The target was a DUF1858 domain-containing protein from Thermococcus onnurineus. The site was largely helical, with nonpolar side chains and threonines alongside positively charged lysines and arginines.

Target sequence: MEVKECDDNLDEIIEDTNVAKLLRAYPQSLEILVKYGFSPLQNPAMRKTLARTVTLRQAKKLLGMSDEKFEKMMEELKKLEKRD

Starting antibody Fv: VH: QVQLVQSGAEVKKPGASVKVSCKASGYNFTNSFTHWVRQAPGQGLEWMGTIFEQFNFPNYAQKFQGRVSMTRDTSTSTVYMELSSLRYEDTAVYYCARVEYTLVYIDGEQRLDLTSYWGQGTLVTVSS VL: QSVLTQPASVSGSPGQSITISCTGTSSDIDDDDDVSWYQQHPGKAPKLMIYENSNRPSGVSSRFSGSKSGNTASLTISGLQAEDEADYYCFSWYDANNYVFGGGTKLTVL

Here is the predicted structure of the unmutated complex.
């Protein structure tokens, strides 16, 4: 059995991306998520708990975010992929 | 001390639904969340889902998606788990497990300081 | 079957140390995924013994310790006592959206 290495890589930032994995792979995503209303993530405890239970799609629903605002947030997040 | 008191045992027929309550005395929902866990007779523990009461936000185990609903009532400090379309294999003891947390500094590092409280369990029997 | 594998049983004599393992199978046990351990005596609700791999809640004996290396978590009980006879479960999230319990280990104190 192969032991899974510490793997912070995300293949792609998509609607089904888990928020905790996103934060680990791209720490700069925290600033973007908070900007778009995910303010509970300013609390490190929430980054260890709530963030593990939501995808970006579920975060949109939790925050009551419009489609337009969500697409703009996704555009900003996807820019982080290019900084590698 | 925080005490979690669950609703009493229930007997249900296949195809029915059951709603189990879990009431916390003298408590609000900040800095906490609740797991729902079941245990079939002679078997191990099975996670059903977690609710973050402050946000009224549940996360359900994939196995139970579509059959489970987790809710809360802030005025009574109560969380609920409802399981529908009951089958014989749903016979189990159902537990609520509340986790409370704070951030602390230990050895120069931020960590979660956790306390966990469990309800007494609710037996649900699915029988013809 | 659980994706977290525990031995079905372990045994030890009073005063000994024993270790219970919890291993993921090619799994998504993440470096940030924290393992908890629960103790359950017959007919009673489980009790949290370890969280975040190695932390003890207030009121849990220092005889209980936890560790994680790679995709294997371990619970070690030193100075084994009769009251430690119970079932023990590891608990962690399996992937991005699910928590999972291990299958459980029955500890017998001989």

All structures and outcomes described here were computed predictions, unverified by experiment. Numbering runs sequentially along each chain. Binder residues are marked VH or VL, and unmarked residues belong to the target. Each step began from the best design so far, called the parent sequence.

## Step 1: VH Phe57Val/Leu103Ile/Leu112Glu

VH Phe57 rested against Leu50, Val54 and Leu62, VH Leu103 against Pro44 and Ala45, and VH Leu112 against Ala45 and Lys48. The model suggested that these edits hindered recognition of the target, and they were discarded.

VH Val57 reached only Leu62, and VH Ile103 made no lasting contact. VH Glu112 formed a salt bridge with Lys48, but the binder shifted and VL Asp34 lost its bridge to Arg52. The new charge pair probably could not offset the lost packing.

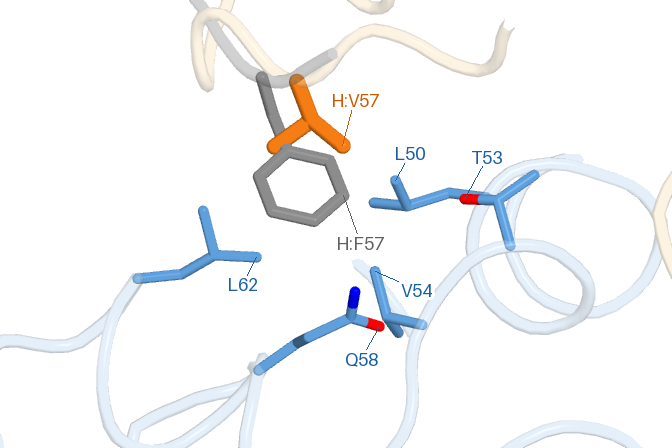
VH Phe57Val near Leu50, Thr53, Val54, Gln58 and Leu62, with the old side chain gray, the new one orange and target residues blue. In every panel, a dashed line is a polar contact in that particular model; a bond that most other predictions lack is treated as absent in the text.

## Step 2: VH Phe57Ile

Isoleucine replaced the same ring over Leu50, Val54 and Leu62. Relative to the parent sequence, the edit seemed to leave predicted complex formation unaffected, and it was not retained.

VH Ile57 only grazed Leu50, Thr53 and Val54. As the binder moved, VH Tyr101 gained packing against Lys48 and Thr49, which may have compensated.

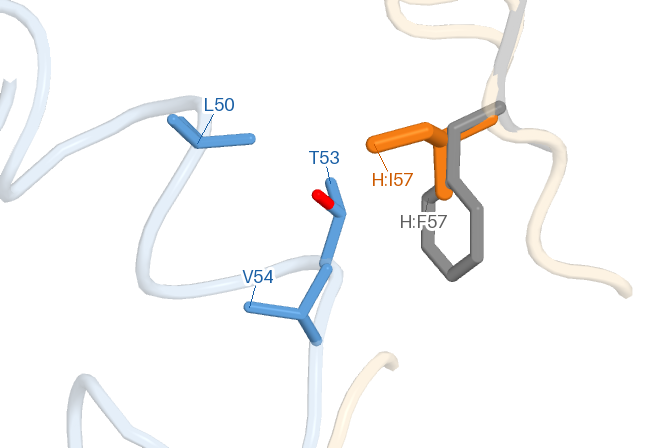
VH Phe57Ile near Leu50, Thr53 and Val54, with the old binder overlaid on the new pose.

## Step 3: VH Phe55Tyr and VL Asp32Lys/Tyr94Leu

VH Phe55 touched Pro40, Met46 and Leu50, VL Asp32 formed a salt bridge with Arg24, and VL Tyr94 had no stable partner. The edits made the predicted interaction stronger and were carried forward.

VH Tyr55 lay against Leu50 and Leu62, while neither new VL residue held a contact. In the shifted complex, VH Phe52 exchanged Thr53 for Met46, and VH Tyr101 gained Lys48 and Thr49. This repacking may have outweighed the lost bridge, although no single edit could be credited.

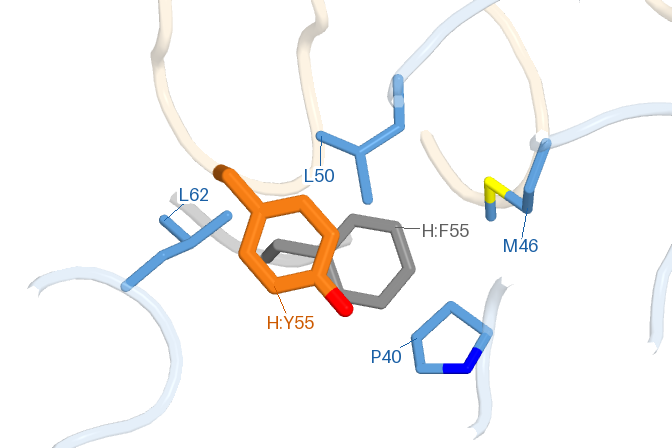
VH Phe55Tyr near Pro40, Met46, Leu50 and Leu62.

## Step 4: VL Asp34Met/Tyr99Gln

VL Asp34 formed salt bridges with Lys48 and Arg52, both of which VL Tyr99 brushed. The variant was predicted to bind worse and was dropped.

The binder shifted, leaving VL Met34 against Arg52 and VL Gln99 just reaching Thr53. Methionine can pack along an arginine but cannot balance its charge, so the missing bridges were a likely cause.

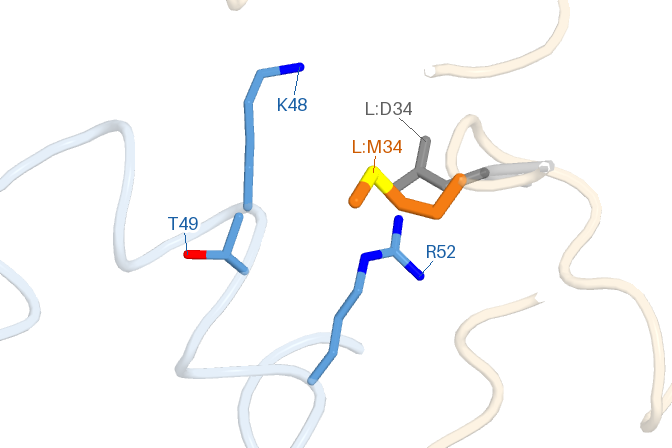
VL Asp34Met near Lys48, Thr49 and Arg52, with the old binder overlaid on the new pose.

## Step 5: VH Phe57Ile

In the current parent sequence, VH Phe57 sat against Thr53 and Val54. Isoleucine here likely favored complex formation, according to the model, and was kept.

VH Ile57 retained only Thr53, while VL Trp93 gained Asn18. These contacts did not readily explain the gain. Because the same edit had been neutral in step 2, its value apparently depended on the edits adopted since.

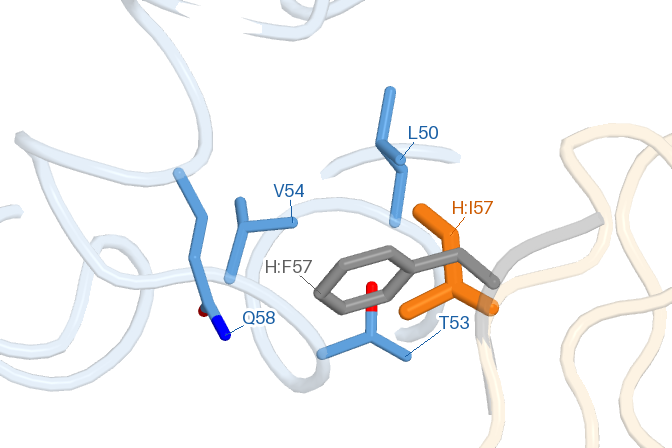
VH Phe57Ile near Leu50, Thr53, Val54 and Gln58.

## Step 6: VH Tyr101Phe and VL Tyr99Phe

VH Tyr101 covered Ala45, Lys48 and Thr49, and VL Tyr99 grazed Arg52. The model indicated that removing both hydroxyl groups weakened the interface, so the parent sequence stood.

VH Phe101 traded Lys48 for Met46. VL Phe99 met Thr53, which VH Phe33 and VH Ile57 lost as the binder moved. One or both hydroxyls may have helped maintain the earlier orientation.

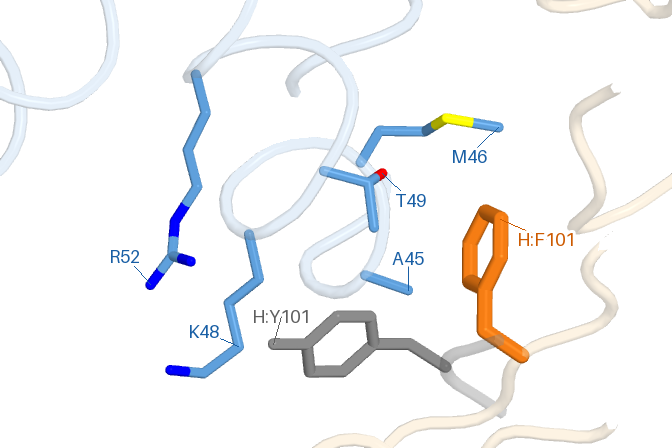
VH Tyr101Phe near Ala45, Met46, Lys48, Thr49 and Arg52.

## Step 7: VL Glu52Leu

VL Glu52 formed a salt bridge with Lys48. The model suggested that leucine greatly hindered recognition, and the edit was rejected.

VL Leu52 found no stable partner, and VH Tyr55 slid from Leu50 and Leu62 to Pro40 and Met46. This isolated edit implied that the charge pair helped anchor the whole binder.

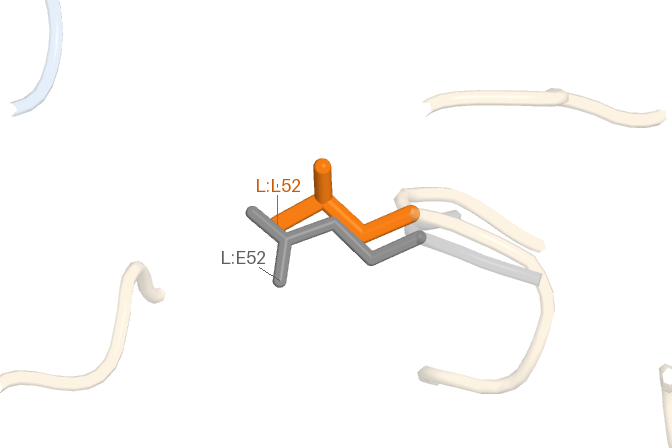
VL Glu52Leu, with the old binder overlaid on the new pose and no target residue close enough to draw.

## Step 8: VH Tyr101Asp/Leu112Glu

VH Tyr101 contacted Ala45, Lys48 and Thr49, while VH Leu112 contacted Pro44, Ala45 and Lys48. Relative to the parent sequence, the edits seemed to disfavor modelled complex formation strongly, and were discarded.

VH Asp101 kept only Ala45, VH Glu112 disengaged, and VL Asp34 lost its bridge to Lys48. The acids probably removed useful nonpolar surface while crowding negative charge around a lysine that already had partners.

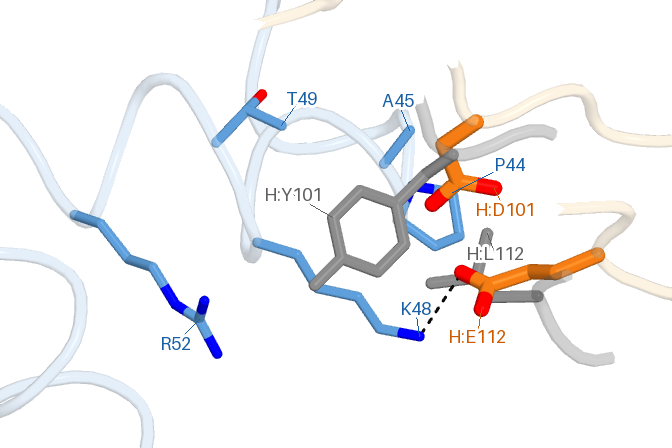
VH Tyr101Asp/Leu112Glu near Pro44, Ala45, Lys48, Thr49 and Arg52.

## Step 9: VH Ile57Leu and VL Leu94Asp

VH Ile57 touched Thr53, and the backbone of VL Leu94 hydrogen-bonded to Lys21. The edits made the predicted interaction much weaker and were not kept.

VH Leu57 reached Leu50, Val54 and Leu62, but VL Asp94 lacked the hydrogen bond, and a shift drew VH Tyr101 off Lys48 and Thr49. Broader packing at one position apparently failed to cover losses elsewhere.

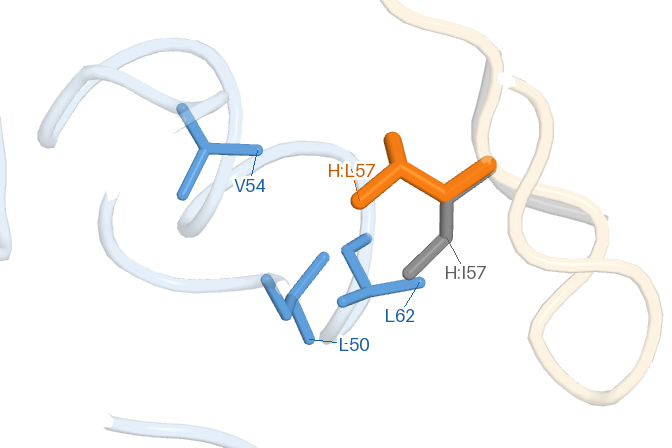
VH Ile57Leu near Leu50, Val54 and Leu62, with the old binder overlaid on the new pose.

## Step 10: VH Asn31Gly/Phe33Leu

VH Asn31 lay against Ala45, and VH Phe33 against Thr49, Arg52 and Thr53. The variant was predicted to bind better and became the parent sequence.

Both smaller residues touched the target only lightly. However, VH Asn59 gained a hydrogen bond to the Thr53 backbone, VL Ala96 met Thr53, and VH Ile57 moved from Thr53 to Val54. Removing bulk may have let neighboring loops settle around this threonine.

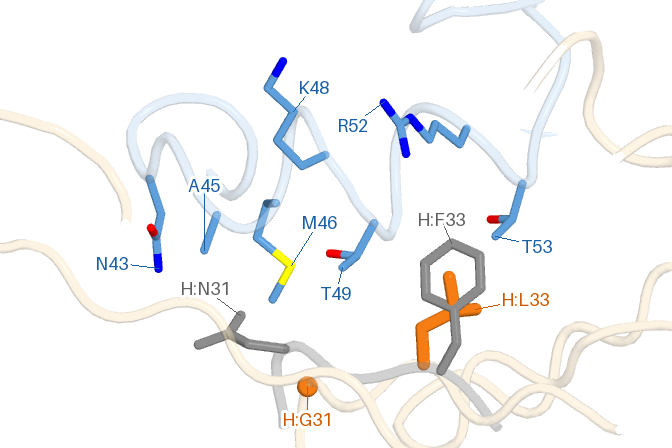
VH Asn31Gly/Phe33Leu near Ala45, Met46, Thr49, Arg52 and Thr53.

## Step 11: VH Tyr55Phe

VH Tyr55 rested on Leu50 and Leu62. Restoring phenylalanine likely left complex formation unaffected in the model, so tyrosine stayed.

VH Phe55 touched the same leucines, suggesting that the ring did the work and the hydroxyl added little.

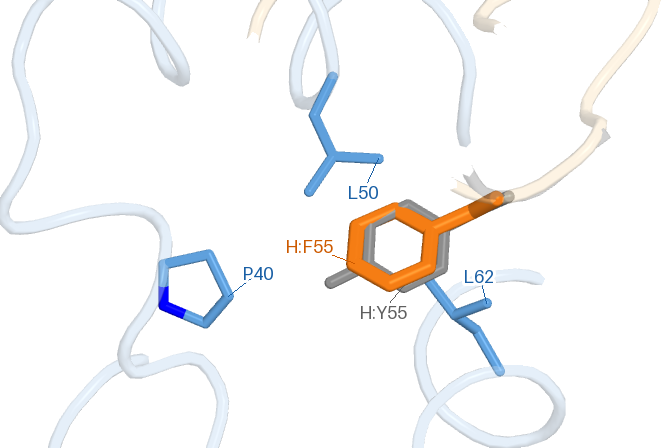
VH Tyr55Phe near Pro40, Leu50 and Leu62.

## Step 12: VH Asn59Thr and VL Lys32Gly/Tyr99Phe

VH Asn59 hydrogen-bonded to the Thr53 backbone, VL Lys32 now lay along Arg24, and VL Tyr99 brushed Arg52. The model indicated that the edits weakened the interface, and they were dropped.

VH Thr59 and VL Phe99 preserved their predecessors' contacts, but VL Gly32 scarcely reached Arg24, and VL Ala96 left Thr53. Reduced packing was a plausible cause, though the edits could not be separated.

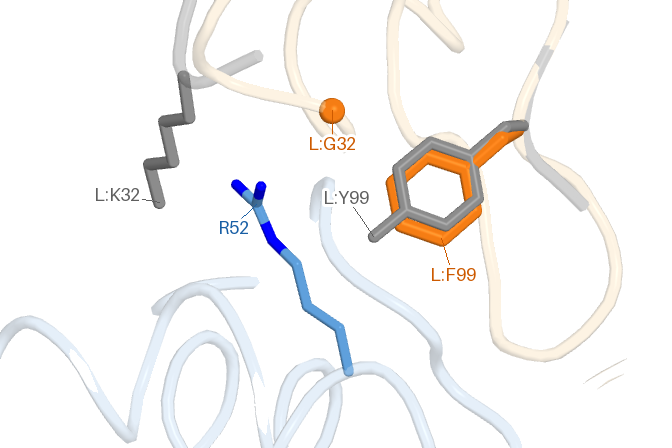
VL Lys32Gly/Tyr99Phe shown with Arg52, with the old binder overlaid on the new pose.

## Step 13: VL Lys32Glu/Glu52Trp

VL Lys32 leaned on Arg24, and VL Glu52 paired with Lys48. The model suggested that these edits severely hindered recognition, so the parent sequence stood.

VL Glu32 still lay against Arg24, but VL Trp52 merely grazed Lys48, and VL Ala96 lost Thr53. As in step 7, the broken salt bridge was the likeliest explanation.

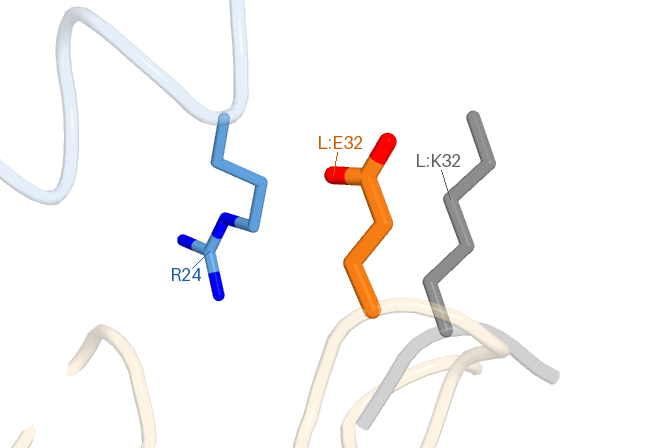
VL Lys32Glu near Arg24, with the old binder overlaid on the new pose.

## Step 14: VH Leu112Ala and VL Leu94Trp

VH Leu112 covered Pro44, Ala45 and Lys48, and VL Leu94 made its backbone hydrogen bond to Lys21. Relative to the parent sequence, the edits seemed to disfavor predicted complex formation sharply, and were rejected.

VH Ala112 reached only Lys48, VL Trp94 made no lasting contact, and VL Asp34 lost its bridge to Lys48. These losses presumably outweighed new contacts from VL Asn97 to Asn18 and Thr53.

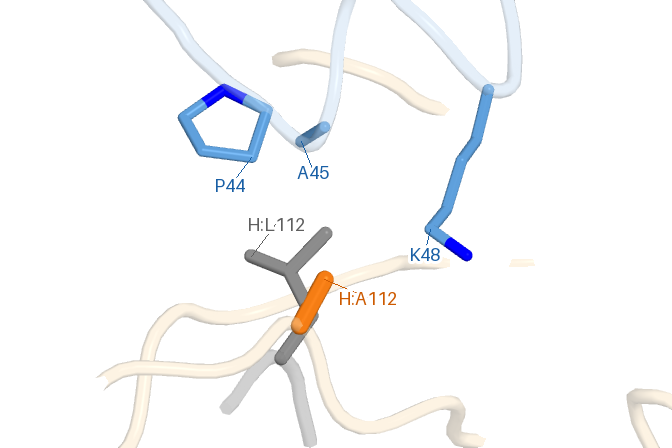
VH Leu112Ala near Pro44, Ala45 and Lys48.

## Step 15: VH Phe52Asn and VL Tyr99Trp

VH Phe52 sat against Met46, Thr49 and Leu50, while VL Tyr99 skimmed Arg52. The edits made the predicted interaction neither stronger nor weaker and were not adopted.

VH Asn52 made only glancing contacts, but VL Trp99 pressed against Arg52, VH Leu33 against Thr53, and VH Tyr55 against Met46. Gains and losses may have cancelled.

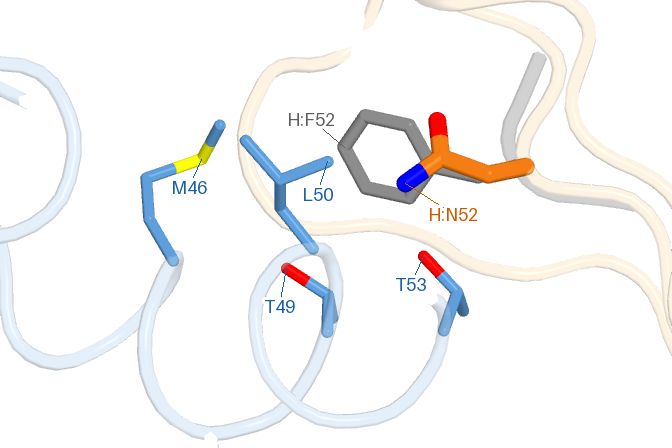
VH Phe52Asn near Met46, Thr49, Leu50 and Thr53.

## The resulting design

The best design came from step 10 and was predicted to bind far better than the starting Fv. It carried VH Asn31Gly/Phe33Leu/Phe55Tyr/Phe57Ile and VL Asp32Lys/Tyr94Leu.

Final sequence: VH: QVQLVQSGAEVKKPGASVKVSCKASGYNFTGSLTHWVRQAPGQGLEWMGTIFEQYNIPNYAQKFQGRVSMTRDTSTSTVYMELSSLRYEDTAVYYCARVEYTLVYIDGEQRLDLTSYWGQGTLVTVSS VL: QSVLTQPASVSGSPGQSITISCTGTSSDIDDKDDVSWYQQHPGKAPKLMIYENSNRPSGVSSRFSGSKSGNTASLTISGLQAEDEADYYCFSWLDANNYVFGGGTKLTVL

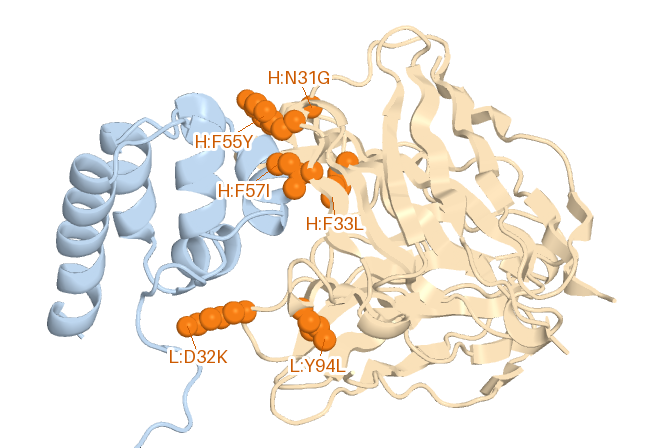
The final complex, with the target pale blue, the binder pale orange and side chains that differ from the start as orange spheres.

The predictions favored acidic side chains at VL 52, facing Lys48, and VL 34, facing Lys48 and Arg52. Beside these, they favored the bulk of VH Tyr101 and VH Leu112 over Pro44, Ala45, Lys48 and Thr49. Either phenylalanine or tyrosine at VH 55 suited Leu50 and Leu62. Smaller residues at VH 31 and VH 33 helped as a pair, while the benefit of VH Ile57 depended on context. Hydrogen bonds from VH Asn59 and the VL Leu94 backbone, packing by VH Phe52, VL Trp93 and VL Ala96, and contacts from VL Lys32 and VL Asp33 to Arg24 completed the modelled interface.

The predictions disfavored variants that removed either acid facing Lys48, placed acids at VH 101 and VH 112, shortened VH Leu112, or lost the backbone bond at VL 94. Of these, only the loss of VL Glu52 was tested alone, making its salt bridge the best-supported feature to preserve.